User: The target is small ribosomal subunit protein bS16.

Target sequence: MLKIRLARHGRKGRPFYRVVVQDSRNARDGRFVERVGHYDPLTDPATFEVDAERIKHWLSHGAQPTETVHRFLAKEGLIEPFQPKPRSKRAEAKKAAAAAAAAAASDE

Starting nanobody, numbered sequentially along the chain: QLQLVESGGGLVQAGGSMRLSCAASRNGEIDAAGWHRQAPGKQRELVAKIIEEITSYADSVKGRFTISRDNTKNTVYLQMNSLKVEDTAVYYCAAIDKDDLKAYWGQGTQVTVSS

This is the structural model for those sequences.
């Protein structure tokens, strides 16, 4: 299962936080599919900067944001705010992509 | 999940010292922490942060303020020395929960520096 999540990194330097796409089956060594942004929760407001095109790509491929990432993405207008419904229905709308409907300028 | 309780604020003379404390509940573990302040009529600003043992400071407080943490007490401190009237503000603790990486905030403590 692909997830879009916050991650702490610090192997060769200062610790920092990032937004990553990760396959939960391959998370063993902290491996991720793609780094899609950075996150600093100690700024005010918290810094959440992501590549919108890469986010839209992974959402259209069924990547599931964690709750915290979902809230930030909704604030950016990249996903609908939290709703109490099964997630798979929106993630599976691949043709002209209902999940990509928010990117209407590119869908035609 | 973190619940933060701030203490240590109050009134102090210019040139004096004060230590703020921010204790986190047992139900969470601090990954990172910081102190912000908001003076009357100004925007809230980050004053100091600590991630593991790495600290950083706003230019206005470098050399005067020290952030530290005691992991055995799940507590973060801000030692403030050589206080100036412009340090007068409400000081807020922020801490990052290790499990969800969200920031949680204390209610704030007033620091007033009189000349």
């Amino acid at each position: 299962m692909l997830k879009i999540r916050l991650a702490r990194h610090g192997r060769k330097g200062r610790p920092f936080y990032r937004v990553v796409v990760q396959d939960s089956r391959n998370a063993r060594d902290g491996r991720f599919v793609e780094r899609v942004g950075h996150y600093d929760p100690l700024t005010d407001p918290a810094t959440f900067e992501v590549d919108a095109e890469r986010i839209k790509h992974w959402l259209s491929h069924g990547a599931q944001p964690t709750e915290t990432v979902h809230r930030f993405l909704a604030k950016e207008g990249l996903i609908e705010p939290f709703q109490p419904k099964p997630r798979s229905k929106r993630a599976e709308a691949k043709k002209a992509a209902a999940a990509a409907a928010a990117a209407a300028a590119s869908d035609e | 999940q973190l619940q933060l309780v701030e203490s240590g604020g109050g009134l102090v003379q210019a040139g004096g010292s004060m230590r703020l404390s921010c204790a986190a509940s047992r139900n969470g573990e601090i990954d990172a922490a910081g102190w912000h302040r908001q003076a009357p009529g100004k925007q809230r600003e980050l004053v100091a942060k600590i991630i593991e043992e790495i600290t950083s400071y706003a230019d206005s407080v470098k050399g005067r303020f020290t952030i530290s943490r005691d992991n055995t007490k799940n507590t973060v401190y801000l030692q403030m020395n050589s206080l100036k009237v412009e340090d007068t503000a409400v000081y807020y603790c922020a801490a990052i929960d290790k499990d969800d990486l969200k920031a949680y905030w204390g209610q704030g403590t007033q620091v007033t520096v009189s000349s």

All structures and binding effects here are predictions and may be mistaken.

Binder A33 and G34 in CDR1 only graze target L42. How would A to L at position 33 plus G to K at position 34 change the interaction?

Model: They are predicted to weaken it greatly. No reliable pose emerges, so contacts cannot explain why, though one or both larger side chains may not fit.

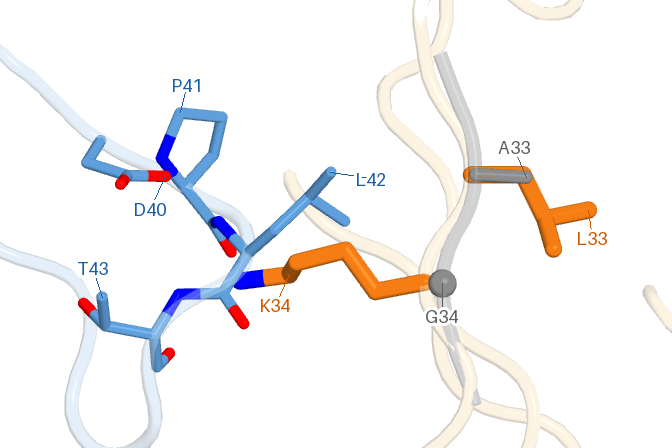
Positions 33 and 34 mutated to L and K, overlaid on the earlier pose near target L42, with old side chains gray, new ones orange and target residues blue. In every panel, a dashed line is a polar contact in that particular model; some don't hold up in repeat predictions, and the text doesn't count them.

User: Binder I96 in CDR3 rests against target P41 and L42. Would I to V at position 96 bind better or worse than the start?

Model: Better, by prediction, so this becomes the best design so far. V96 keeps both contacts, and binder I51 gains target Y17. The smaller hydrophobic residue may let the surfaces settle closer.

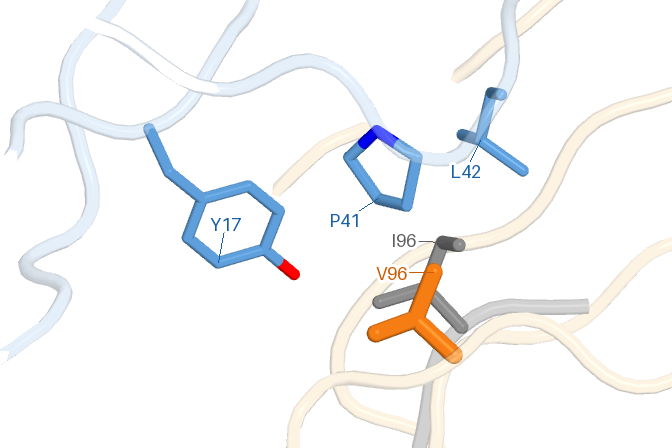
I to V at position 96, with target Y17, P41 and L42.

User: Binder K49 salt-bridges target D40, touches P15 and L42, and hydrogen-bonds to P15's backbone. Relative to the best design so far, does K to W at position 49 bind tighter or looser?

Model: Looser in the model, so K49 stays. Tryptophan lies against target G13, R14 and P15, which probably cannot repay the lost salt bridge and hydrogen bond.

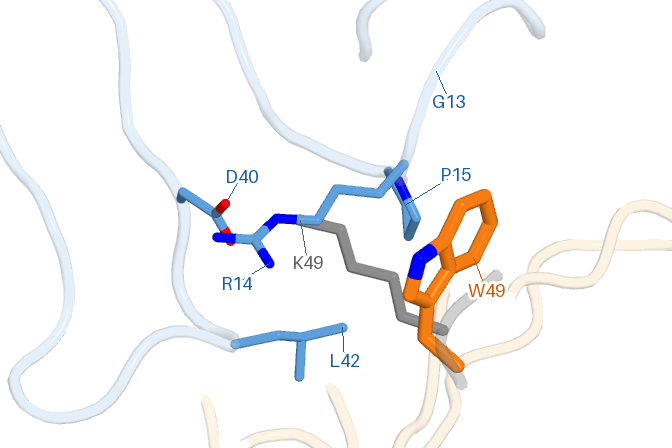
K to W at position 49, with target R14, P15 and D40.

User: Binder A33 brushes target L42, while V96 contacts P41 and L42. What would A to F at position 33 plus V to F at position 96 do to binding?

Model: They would weaken predicted binding sharply and are dropped. There is no dependable pose to interpret. The rings may crowd the interface, but neither can be blamed individually.

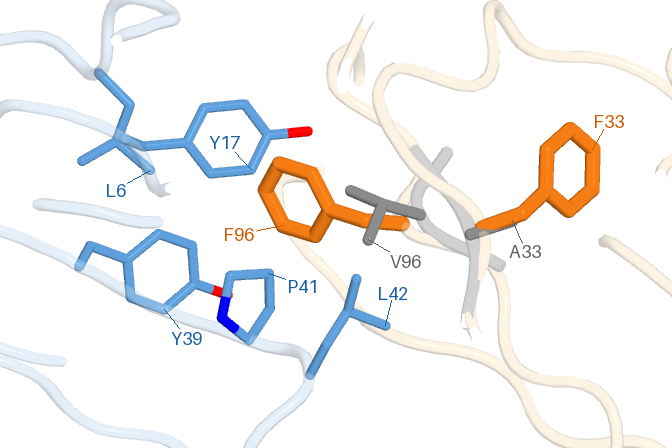
Positions 33 and 96 mutated to F, overlaid on the earlier pose near target Y17, P41 and L42.

User: Binder S56 in CDR2 touches target P15. Would S to Q at position 56 bind better or worse?

Model: Neither; predicted binding is about the same, and S56 stays. Glutamine also touches P15, apparently gaining nothing from its length.

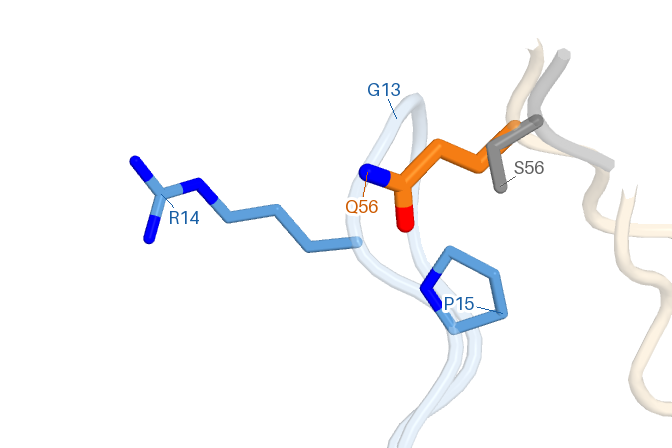
S to Q at position 56, with target G13, R14 and P15.

User: Binder I54 lies against target G10, K12 and P15. Does G in its place, I to G at position 54, give a tighter or looser binder?

Model: Neither; computed affinity roughly matches, so I54 remains. Glycine only skims P15, and binder E52 loses its salt bridge to target R8, suggesting these contacts contribute little.

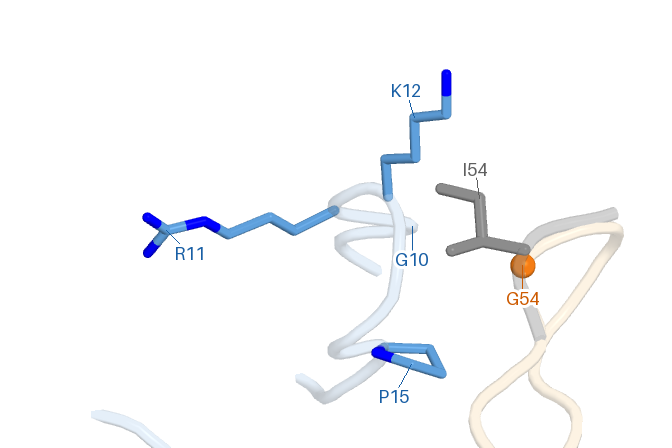
I to G at position 54, with target G10, K12 and P15.

User: Binder K102 in CDR3 sits against target R71, another positive residue. How would K to L at position 102 change the interaction?

Model: It is expected to strengthen it, and the mutation is kept. Leucine contacts the target's helical residues T68 and F72, probably replacing charge repulsion with hydrophobic packing.

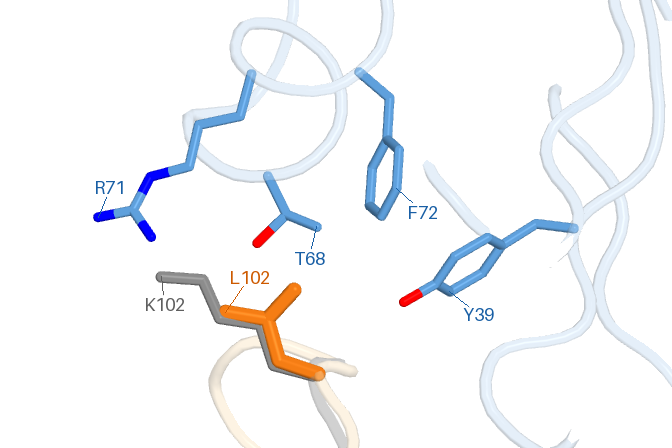
K to L at position 102, with target T68, R71 and F72.

User: Binder E52 touches and salt-bridges target R8. Would E to A at position 52 bind better or worse than the best design so far?

Model: About the same in the prediction, so E52 stays. Alanine hardly reaches R8. The salt bridge may barely repay the cost of stripping water from its charges.

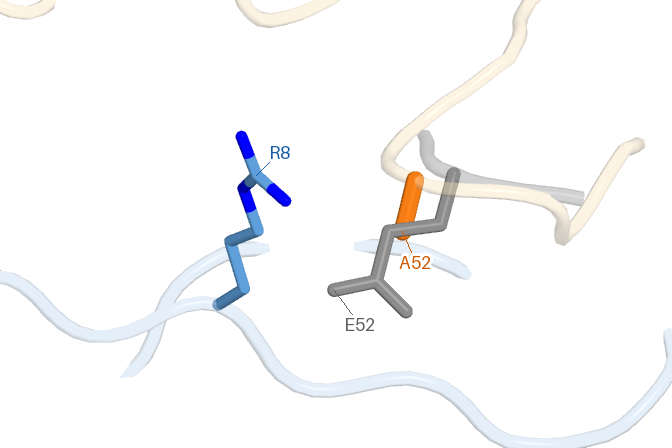
E to A at position 52, with target R8.

User: Binder L102 contacts target T68 and F72. Is binding tighter or looser with L to W at position 102?

Model: Looser, as modelled, so leucine remains. Tryptophan keeps F72 but trades T68 for R71, and binder I51 loses target F16. The ring may be too bulky to sit where leucine does.

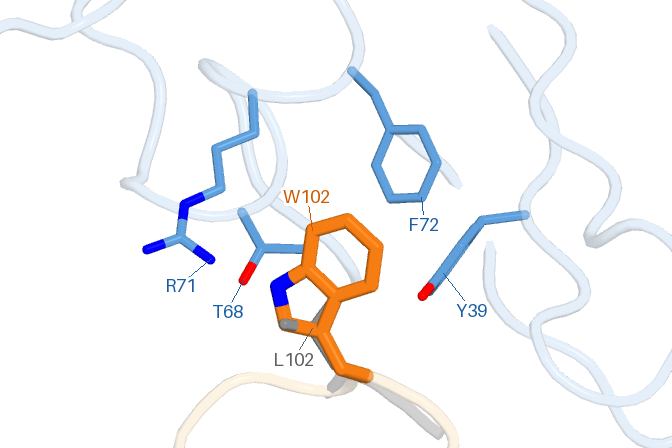
L to W at position 102, with target T68, R71 and F72.

User: Binder I51 touches target R8, P15, F16 and Y17, while E52 pairs with R8. How would I to M at position 51 plus E to D at position 52 affect the interaction?

Model: They are predicted to strengthen it, and both carry forward. M51 lies against R8 and F16, and D52 keeps the salt bridge. Binder V96 gains target Y17, and binder K98 no longer sits near the like-charged R8. Better fit and less repulsion may contribute, but neither mutation is isolated.

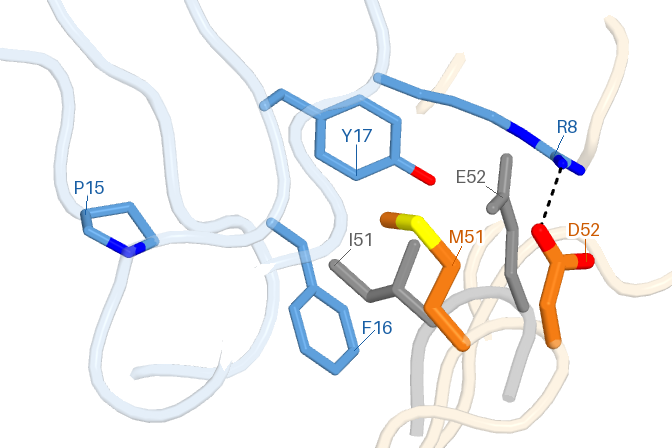
Positions 51 and 52 mutated to M and D, with target R8, F16 and Y17.

User: Binder D52 pairs with target R8, and binder A103 touches target P41. Would D to Y at position 52 plus A to I at position 103 bind better or worse?

Model: Worse, by prediction, so neither is kept. Y52 touches and hydrogen-bonds to R8, I103 reaches P41 and L42, and binder A32 and K49 lose target F16. Added bulk at either position may shift the fit.

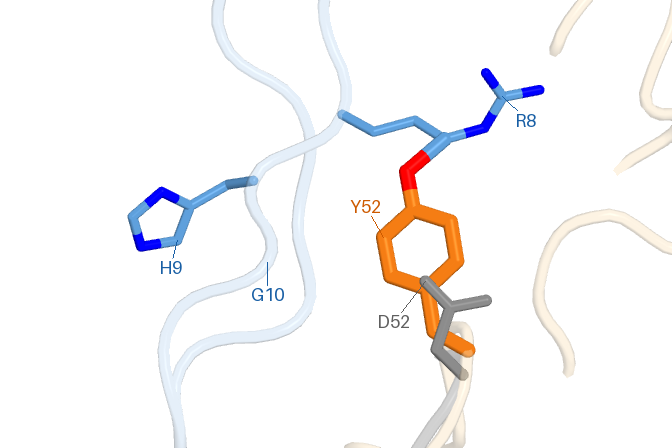
D to Y at position 52, with target R8, H9 and G10.

User: Binder V96 nestles against target Y17, P41 and L42. Does V to D at position 96 make binding tighter or looser?

Model: Looser in the model, so valine stays. Aspartate hydrogen-bonds to Y17 and keeps P41 but loses L42, while binder L102 loses target T68. Burying a charge in this hydrophobic patch is probably costly.

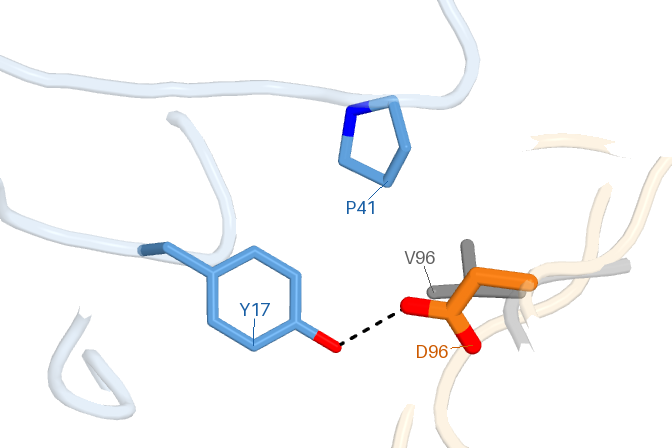
V to D at position 96, with the old binder overlaid on the new pose near target Y17 and P41.

User: Binder D31 salt-bridges target R8 and hydrogen-bonds to Y17, while A33 grazes L42. How would D to W at position 31 plus A to I at position 33 change the interaction?

Model: They are expected to weaken it greatly and are discarded. W31 rests on R8 without either polar bond, and I33 still scarcely meets L42. Binder M51 also loses R8, and V96 loses Y17. The missing bonds, crowding, or both could be responsible.

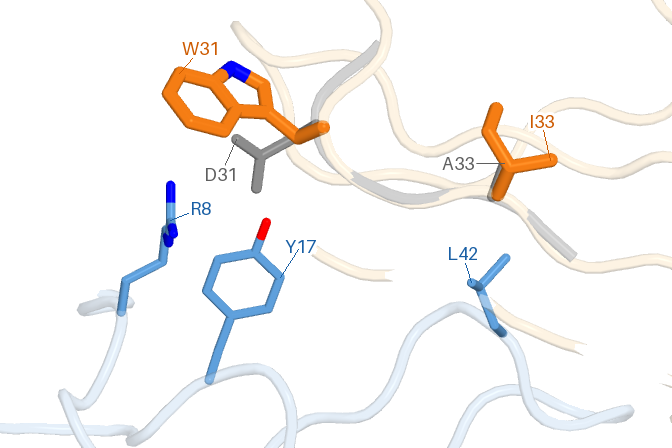
Positions 31 and 33 mutated to W and I, with the old binder overlaid on the new pose near target R8, Y17 and L42.

User: Binder I54 now lies along target G10, R11 and K12. Would I to Y at position 54 bind better or worse?

Model: Neither; the prediction is about level, and I54 stays. Tyrosine touches G10 and R11. Together with the glycine result, this suggests a tolerant position.

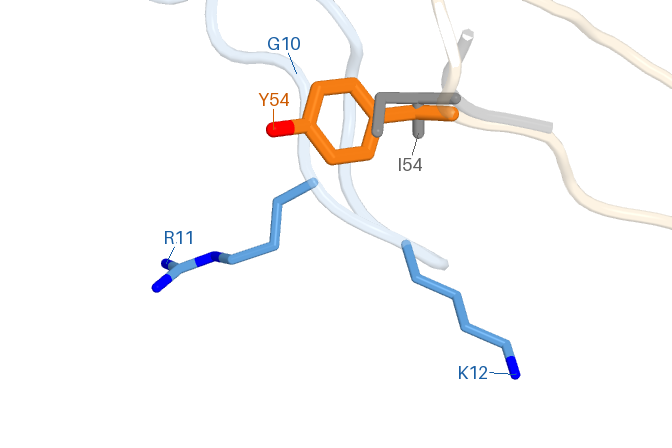
I to Y at position 54, with target G10, R11 and K12.

User: Binder I54 touches that same loop, and L102 meets target T68 and F72. Is binding tighter or looser with I to G at position 54 plus L to E at position 102?

Model: Far looser, as computed, so both are dropped. G54 makes no stable contact. E102 touches and hydrogen-bonds to T68 and salt-bridges R71, but loses F72. Since G54 alone changes little in an earlier design, lost hydrophobic packing at 102 is the likelier cause.

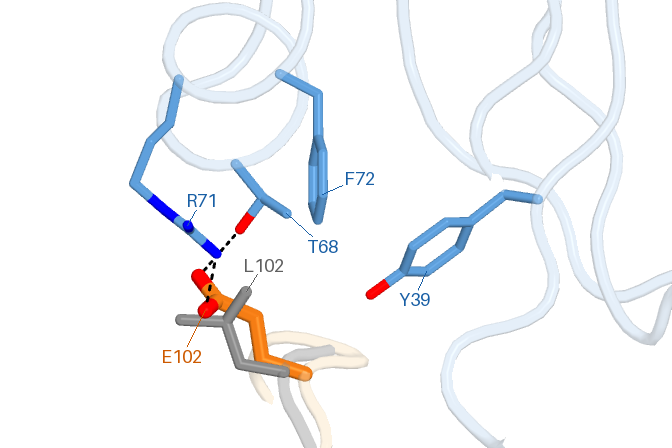
L to E at position 102, with target T68, R71 and F72.

User: Binder M51 contacts target R8 and F16. Binder L101 contacts target L6 and Y17, and its backbone hydrogen-bonds to Y39. How would M to R at position 51 plus L to G at position 101 change the interaction?

Model: They are predicted to weaken it and are not kept. R51 hydrogen-bonds to the target backbone at H9 and F16 but lies against positive R8. G101 keeps only the Y39 bond. Repulsion and lost packing are both plausible causes.

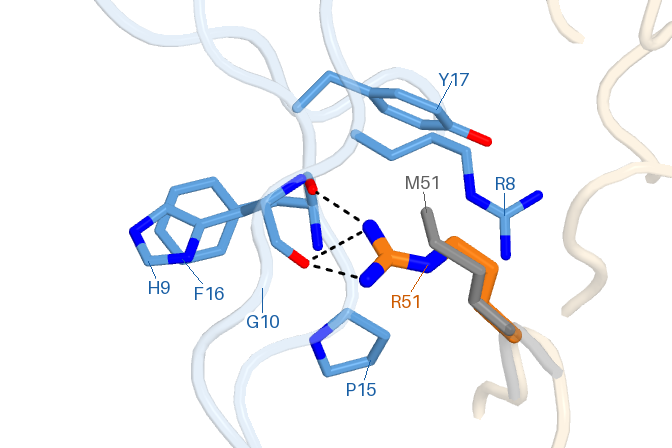
M to R at position 51, with target R8, H9 and F16.

User: Which design is best overall?

Model: The one with I to M at position 51, E to D at position 52, I to V at position 96 and K to L at position 102. It is predicted to bind far better than the start, with moderate confidence in its interface.

Its sequence: QLQLVESGGGLVQAGGSMRLSCAASRNGEIDAAGWHRQAPGKQRELVAKIMDEITSYADSVKGRFTISRDNTKNTVYLQMNSLKVEDTAVYYCAAVDKDDLLAYWGQGTQVTVSS

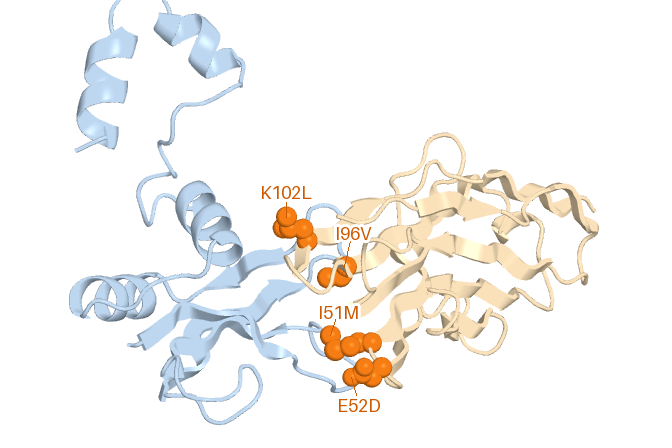
The final complex, with the target pale blue, the binder pale orange and side chains that differ from the start as orange spheres.

User: What does this target want from a binder?

Model: The predictions favor modestly sized hydrophobic side chains in CDR3: valine at 96 against target Y17, P41 and L42, and leucine at 102 against T68 and F72. They also favor binder K49 paired with target D40. With less certainty, because the evidence comes from paired mutations, they favor acidic D31 and uncharged M51 beside target R8, L101 against target L6 and Y17, and small residues at binder positions 33, 34 and 103.

Binder positions 54 and 56 tolerate the changes tried, and 52 carries aspartate in the best design but appears not to need a charge. The predictions argue against a charge at 96 or 102, tryptophan at 49 or 102, and probably a positive residue at 51.